Client: The target is a nucleotidyl transferase AbiEii/AbiGii toxin family protein from Trametes.

Target sequence: MSRTGLAALSDAIGENYASLGLTQDALPIRAIVAGGALAVLKFGTRTSTLDVDFALDAPQGALEESLVKLAATDAVRRVNDGNLGHYWFNPAVRFYAHMAPYGTTYADALAQGEVVFETTHLVLYAMPWRFQLFRKLARMSRDSRCGLEVRATDVQDAANILWHMREKGGREVTFEEVCGWYVDPRVRMSKEAAGLVADSYREQYGGSFVV

Starting binder sequence: MTEEEREELIKQLIEDIREYLKYNFKTLLIQIDLIIKRNDSPDDVKELIEEVVASDIVEVVETIGEMILDHFANL

Backbone model:
Amino acid sequence: MSRTGLAALSDAIGENYASLGLTQDALPIRAIVAGGALAVLKFGTRTSTLDVDFALDAPQGALEESLVKLAATDAVRRVNDGNLGHYWFNPAVRFYAHMAPYGTTYADALAQGEVVFETTHLVLYAMPWRFQLFRKLARMSRDSRCGLEVRATDVQDAANILWHMREKGGREVTFEEVCGWYVDPRVRMSKEAAGLVADSYREQYGGSFVV
Amino acid sequence: MTEEEREELIKQLIEDIREYLKYNFKTLLIQIDLIIKRNDSPDDVKELIEEVVASDIVEVVETIGEMILDHFANL
């Protein structure tokens, strides 16, 4: 499902970029992605309709983002199967990806080099795994502090990221290490939230996330 | 935290929201302008603009909501 939607998005970009005054040099559009898209495209742990969270490079201007947003709406019409919502490919994560202390996130994703979708019009890179894990734990910690239920999908995604990073790096990371990856005064990490991730990681993968 | 640190966090939230909305509206207006220029039918223009505006409303609500929750968690 996500690959069908991404193909339609790619086609719409190719058909519309010139109408916005962009030249062929603007292609491929390169974006970094996170969220449920990676659970489907990379991990294969979900098959449901998903939102793709994206960000463009900070120097890319309003024309490129307008192209992508318009093309994402057009993709819904092209797929026409009811599984894509009008907001399935959204830039909400750009708020975090371009602000301190996360200002290198786009460059780090390109250096990481994990392409999850590629056409002549569109290339999608996985966001840095450190960024994704840090932000997932931050959100779980915030939700817990605010009296909200911690999202089961956040716990599962965090466990999957730990597994992926162990497979690539050959060692387990610890909660203390994760907390040190970024200095963000808006984040107060929770050992309770990290404990949920540690339990899920152990149950699913036999791994150890020391909290 | 000090009263001064709390006030600075609130100012930062307001500035983040302002900058986000400014950028968001710029991209929305670019999309609307293109829809109007490319379509001759008033009914088609109306339908297409409604779709991009509906998508944009969802984006704004989700983005500002997350900003506020993050800020609340720090206060």

Every structure and every verdict on binding here is computed; nothing has been measured.

Client: Take isoleucine 30 to glutamate with arginine 38 to lysine, both on the binder's first helix. Ile30 lies against the target's Ala62, Leu63 and Ser66, and Arg38 hydrogen-bonds to the target's Asn16. Does this double variant hold on to the target more tightly?

Consultant: Seemingly not; its predicted grip loosens greatly, and the starting design remains the best design so far. The model offers no trustworthy placement for the variant, so there are no new contacts to read. A likely reason is that glutamate puts a charge where a greasy side chain met Ala62 and Leu63. Lysine keeps the positive charge at 38, but its share in the loss can't be separated.

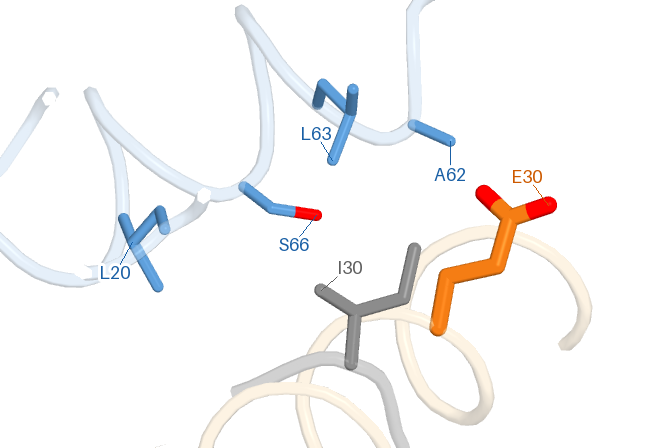
Isoleucine 30 to glutamate, near the target's Leu20, Ala62, Leu63 and Ser66; the old side chain is gray, the new one orange and the target's residues blue. Throughout, dashed lines are the polar contacts of just the one model drawn; some don't hold up in repeat predictions, and the text doesn't count them.

Client: Next, valine 58 to phenylalanine and methionine 67 to asparagine, both on the second helix. Val58 touches the target's Tyr87, and Met67 touches its Phe95. Does this variant retain less affinity for the target than the best design so far?

Consultant: Yes, it is predicted to retain far less, and neither replacement is kept. Again the predicted pose is too uncertain to show what the new side chains do. Asparagine is polar and probably a poorer partner for Phe95 than methionine, while phenylalanine may be too bulky at 58. With both changed at once, neither can be blamed alone.

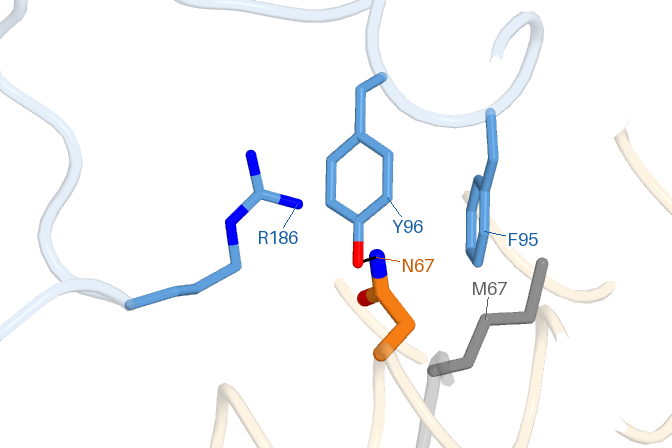
Methionine 67 to asparagine, near the target's Phe95, Tyr96 and Arg186.

Client: Were the binder to carry glutamate 62 to lysine, how would it fare against the target relative to the best design so far? Glu62 is on the second helix, against the target's Tyr87.

Consultant: Likely better, by a plain margin in the predictions, so Lys62 is carried forward. The new side chain still rests on Tyr87. Elsewhere, the binder's Arg38 gains a salt bridge with the target's Asp74, and Leu69 reaches Cys146, while Asn74 loses a hydrogen bond to the backbone of Arg186. This is a single replacement, so the gain belongs to it. Reversing the charge seems to suit this spot, though the contact with Tyr87 doesn't by itself show why.

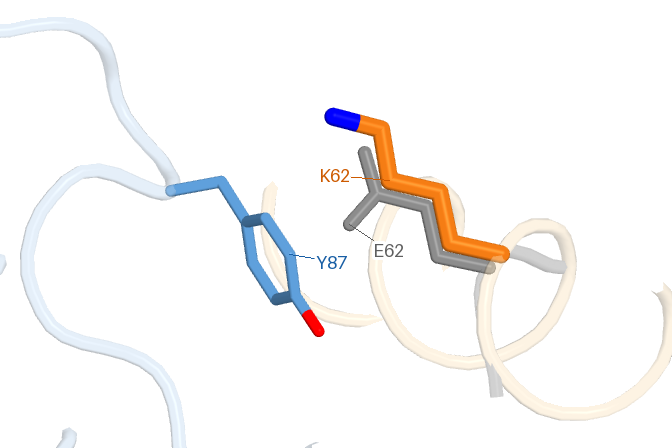
Glutamate 62 to lysine, beside the target's Tyr87.

Client: If the binder carried arginine 38 to proline and leucine 75 to valine, would its binding to the target get stronger? Arg38, near the end of the first helix, now forms the salt bridge with the target's Asp74. Leu75, in the tail after the second helix, only grazes Arg188.

Consultant: No, it would weaken instead, and by a large predicted margin; both original residues stay. No reliable pose emerges. Proline has no charge to offer Asp74 and tends to disrupt a helix, which probably matters more than the modest trim at 75, but this pair can't prove it.

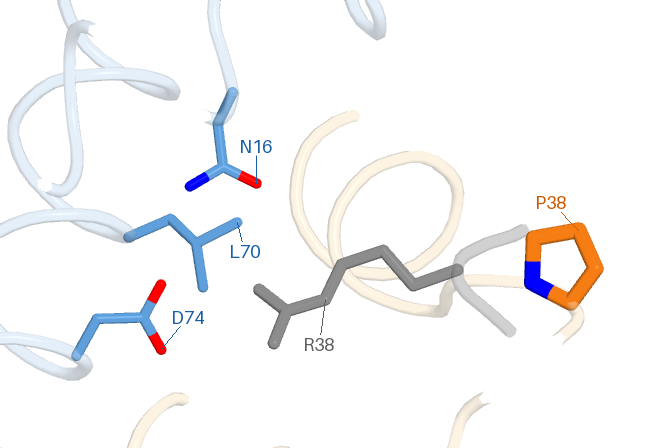
Arginine 38 to proline, laid onto the earlier design's pose, near the target's Asn16, Leu70 and Asp74.

Client: Now glutamine 31 to methionine and threonine 63 to valine. Gln31, on the first helix, lies against the target's Ser66, Lys69 and Leu70 and hydrogen-bonds to the backbone of Leu70. Thr63, on the second, has only slight contact with Tyr87, Ala92 and Phe95. Does this variant hold on to the target more tightly?

Consultant: Seemingly yes; the predicted gain is plain, and both replacements join the best design so far. Met31 keeps its three neighbors but gives up the hydrogen bond, and Val63 settles against Ala92. Both new side chains are greasier than the old ones, which likely suits Leu70 and Ala92. The two arrive together, so the credit is shared.

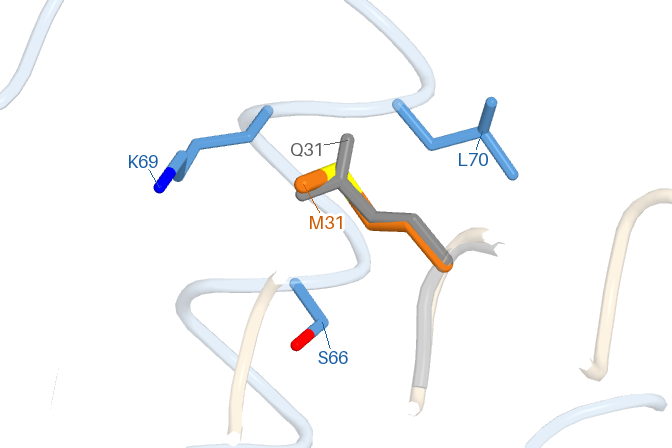
Glutamine 31 to methionine, near the target's Ser66, Lys69 and Leu70.

Client: Take arginine 38 to methionine on its own. Arg38 still pairs with the target's Asp74. Does this variant retain less affinity for the target than the best design so far?

Consultant: Yes, it is predicted to retain far less, so Arg38 stays. The model can't place the variant with confidence, and the new contacts are unknown. Here nothing else changes, so the loss comes from position 38. Methionine is long enough to fill space but has no charge for Asp74, and that is the likeliest reason.

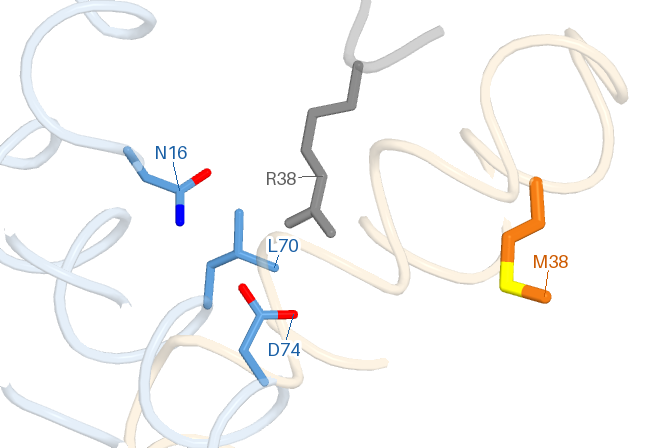
Arginine 38 to methionine, laid onto the earlier design's pose, near the target's Asn16, Leu70 and Asp74.

Client: Were the binder to carry alanine 73 to glycine and asparagine 74 to serine, how would it fare relative to the best design so far? Both sit at the end of the second helix. Ala73 touches the target's Arg142, and its backbone hydrogen-bonds to Arg145; Asn74 touches Arg186.

Consultant: Likely better, again by a plain predicted margin, and both replacements are kept. Gly73 holds the backbone bond to Arg145 but no longer touches Arg142, and Ser74 still meets Arg186. Nearby, the backbone of Leu75 gains a hydrogen bond to Arg188, and Leu48 now touches Arg77. Smaller side chains may let this end of the binder settle better, though the pair doesn't show which one helps.

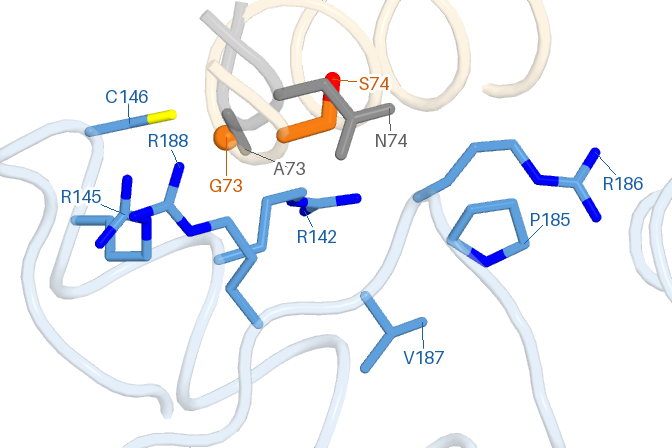
Alanine 73 to glycine and asparagine 74 to serine, near the target's Arg142, Arg145, Arg186 and Arg188.

Client: If the binder carried threonine 27 to valine, would its binding to the target get stronger? Thr27, on the first helix, touches the target's Ala62 and Glu65, hydrogen-bonds to Lys69, and makes a backbone hydrogen bond to Ser66.

Consultant: No, predicted binding would stay about the same, and threonine is retained. Val27 keeps the backbone bond and the contacts with Ala62 and Glu65. It loses the hydrogen bond to Lys69 but rests against Lys69 and Ser66 instead. The two side chains are close in size, so greasy contact probably makes up for the lost polar one.

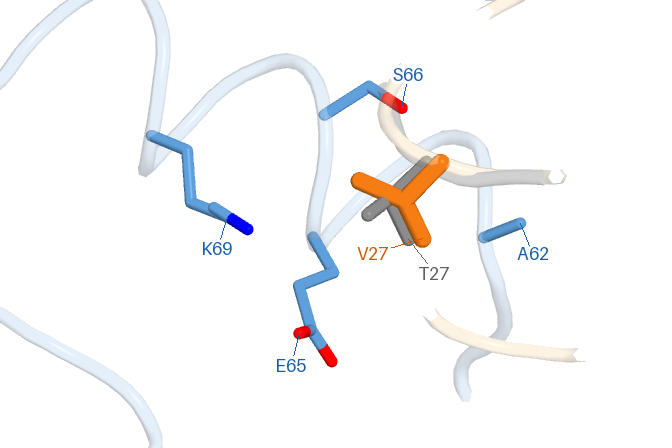
Threonine 27 to valine, near the target's Ala62, Glu65, Ser66 and Lys69.

Client: Consider valine 63 to proline with leucine 69 to threonine, both on the second helix. Val63 touches the target's Ala92, and Leu69 touches Arg142, Cys146 and Leu148. Does this variant hold on to the target more tightly?

Consultant: Seemingly not; its predicted grip loosens greatly, and both replacements are dropped. Pro63 touches Ala92 and Phe95, but Thr69 keeps only Arg142. Farther along the helix, Ser55 loses His86 and Val58 loses Tyr87, while a few new contacts appear on the first helix. A proline inside a helix and a smaller, more polar residue at 69 are both plausible culprits.

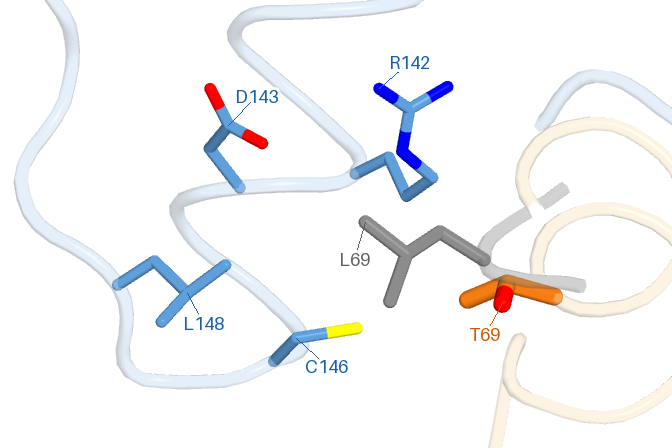
Leucine 69 to threonine, near the target's Arg142, Asp143, Cys146 and Leu148.

Client: What about valine 52 to methionine and glycine 73 to asparagine? Val52 touches the target's Thr73, and the backbone of the binder's Gly73 hydrogen-bonds to Arg145. Does this variant retain less affinity for the target than the best design so far?

Consultant: Yes, far less by prediction, so Val52 and Gly73 remain. No dependable pose is available to show the new contacts. Both replacements add bulk on the second helix, and one or both may fit poorly; the result can't say which.

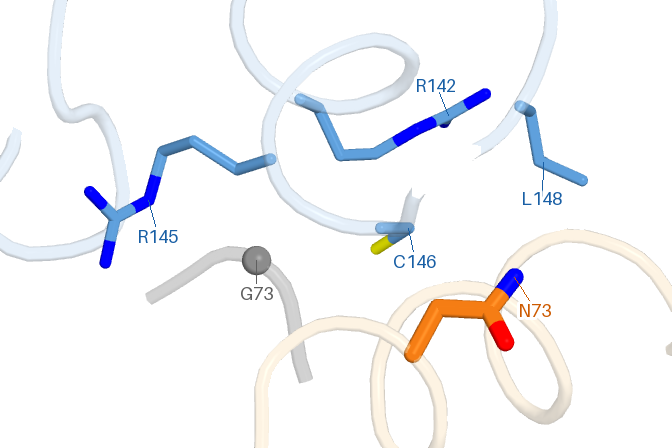
Glycine 73 to asparagine, laid onto the earlier design's pose, near the target's Arg142, Arg145, Cys146 and Leu148.

Client: Were the binder to carry leucine 48 to phenylalanine and glutamate 66 to isoleucine, how would it fare relative to the best design so far? On the second helix, Leu48 touches the target's Arg77, and Glu66 forms salt bridges with Arg142 and Arg151.

Consultant: Likely much worse, and neither is carried forward. Phe48 actually gains neighbors, touching Leu70, Thr73, Asp74 and Arg77. Ile66 touches Tyr96 but has lost both salt bridges, and Leu69 drops Cys146 and Leu148. The likely reason is the missing negative charge opposite two arginines, though the paired change leaves some doubt.

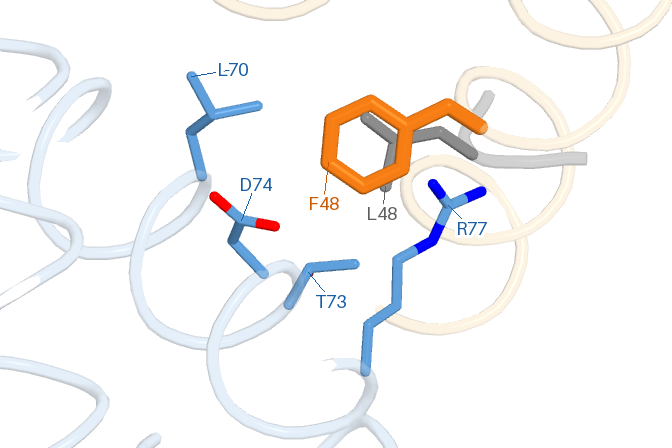
Leucine 48 to phenylalanine, near the target's Leu70, Thr73, Asp74 and Arg77.

Client: If the binder carried aspartate 16 to asparagine and leucine 48 to isoleucine, would its binding to the target get stronger? Asp16, on the first helix, has only a marginal contact with the target's Phe95, and Leu48 touches Arg77.

Consultant: No, it would weaken instead, by a plain predicted margin, so both stay as they were. Asn16 makes no lasting contact, and Ile48 still touches Arg77. The larger shift is at the binder's Tyr23, which leaves Ala62, Glu65 and Arg94 for Gln60. That fits a weaker hold, but the contacts don't explain why these replacements would cause it.

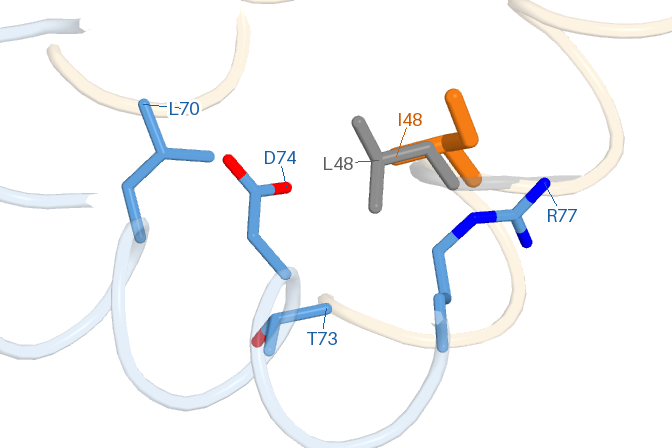
Leucine 48 to isoleucine, near the target's Leu70, Thr73, Asp74 and Arg77.

Client: Now leucine 69 to isoleucine and leucine 75 to proline. Leu69 touches the target's Arg142, Cys146 and Leu148, and the backbone of Leu75 hydrogen-bonds to Arg188. Does this variant hold on to the target more tightly?

Consultant: Seemingly not; its predicted grip loosens greatly, and both leucines stay. Ile69 keeps Arg142 but loses Cys146 and Leu148. Pro75 loses its backbone bond and has no stable contact in its place. Glu66 also loses Arg151, while Asp70 gains a salt bridge with Arg135. The lost contacts at both positions fit the decline, without showing which counts for more.

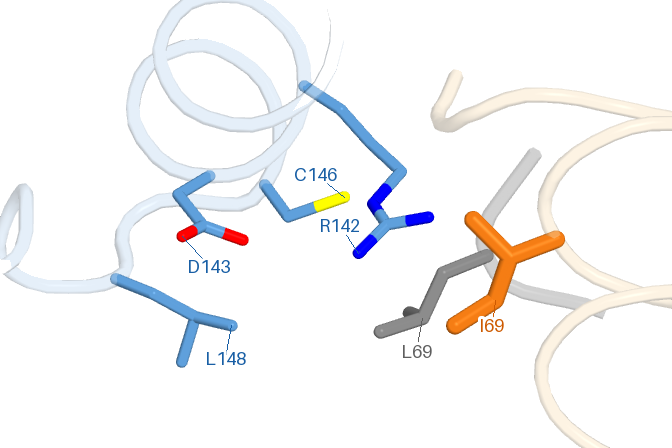
Leucine 69 to isoleucine, near the target's Arg142, Asp143, Cys146 and Leu148.

Client: Take tyrosine 23 to proline and arginine 38 to phenylalanine, both on the first helix. Tyr23 touches the target's Ala62, Glu65 and Arg94 and hydrogen-bonds to Glu65. Arg38 hydrogen-bonds to Asn16 and pairs with Asp74. Does this variant retain less affinity for the target than the best design so far?

Consultant: Yes, it is predicted to retain far less, and both are rejected. The model can't settle on a pose. Proline probably disturbs the helix as well as removing the aromatic ring, and phenylalanine brings no charge to Asp74. Either could do harm, and this pair doesn't separate them.

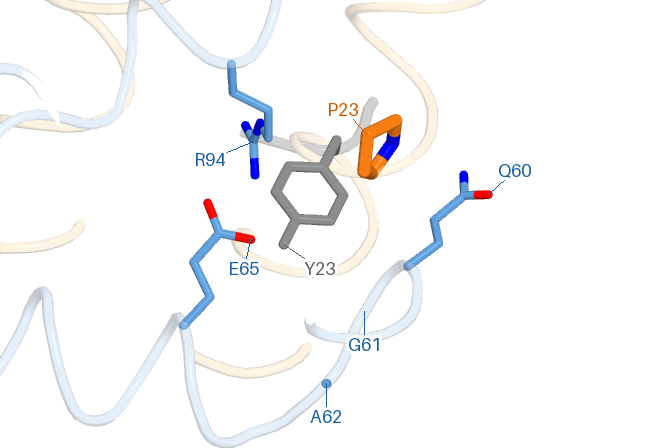
Tyrosine 23 to proline, near the target's Gln60, Gly61, Ala62, Glu65 and Arg94.

Client: Were the binder to carry tyrosine 23 to phenylalanine and glutamate 59 to methionine, how would it fare relative to the best design so far? Tyr23 has the contacts just described. Glu59, on the second helix, forms a salt bridge with the target's Lys69 and touches Tyr87 and Pro91.

Consultant: Likely on par, so neither replacement is adopted. Phe23 keeps Ala62, Glu65 and Arg94 and adds Gly61, but loses the hydrogen bond. Met59 keeps only Pro91. Asn24 gains a hydrogen bond to Lys69, while Ser55 loses one to the backbone of His86. Retaining an aromatic ring at 23 probably preserves much of that contact.

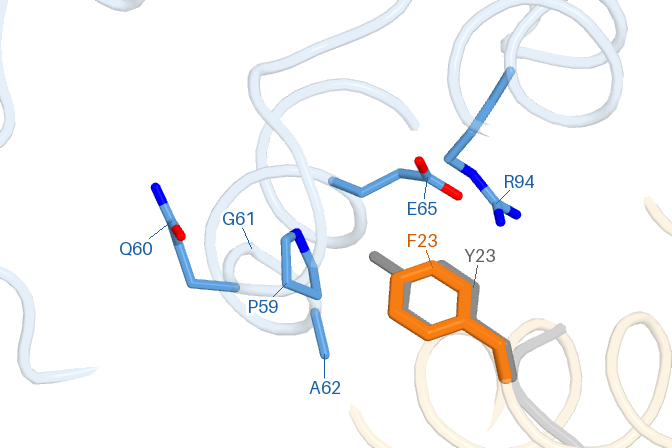
Tyrosine 23 to phenylalanine, near the target's Gly61, Ala62, Glu65 and Arg94.

Client: If the binder carried lysine 26 to glutamate and leucine 48 to glutamine, would its binding to the target get stronger? Lys26, on the first helix, touches the target's Ala62, and Leu48 touches Arg77.

Consultant: Yes, it would get stronger, by a plain predicted margin, and both replacements are carried forward. Glu26 still touches Ala62, while Gln48 has only a faint contact with Arg77. Leu34 trades Ser19 for Asn16, and Arg38 also meets Leu70. These small shifts don't clearly explain the gain, and its source can't be split between the two.

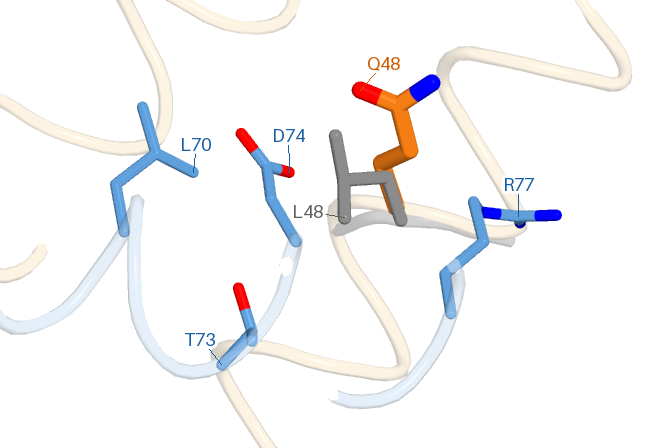
Leucine 48 to glutamine, near the target's Leu70, Thr73, Asp74 and Arg77.

Client: Which design comes out best overall?

Consultant: The one just described, with Glu26, Met31, Gln48, Lys62, Val63, Gly73 and Ser74 in place of the original residues. It is predicted to bind far better than the starting design.

Best design sequence: MTEEEREELIKQLIEDIREYLKYNFETLLIMIDLIIKRNDSPDDVKEQIEEVVASDIVEVVKVIGEMILDHFGSL

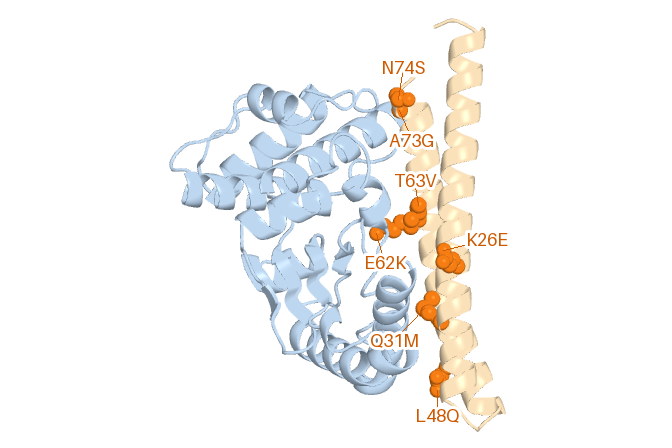
The whole final complex, with the target pale blue, the binder pale orange, and the side chains that differ from the start as orange spheres.

Client: What does this target want from a binder?

Consultant: The predictions favor a first helix with greasy side chains at 30, 31 and 34, facing Ala62, Leu63 and Leu70. An aromatic residue suits 23, and threonine or valine serves equally at 27. Arginine at 38 is the clearest requirement: methionine alone brings a large predicted loss, and every other variant there also fails, though in company.

On the second helix, lysine at 62 is the clearest gain. In the final model it pairs with the target's Asp53 and touches Tyr87 and Ala92. Acids at 66 and 70 face Arg142, and leucine at 69 reaches Cys146 and Leu148. Small residues look favorable at 73 and 74, and the backbone at 75 is worth preserving. Glutamine at 48 arrives in a better design, but only alongside Glu26.

What to avoid is removing the charge at 38, and probably at 66, or adding bulk at 73. Proline is also a poor bet: all four variants containing it fall far behind, though each carries a second change.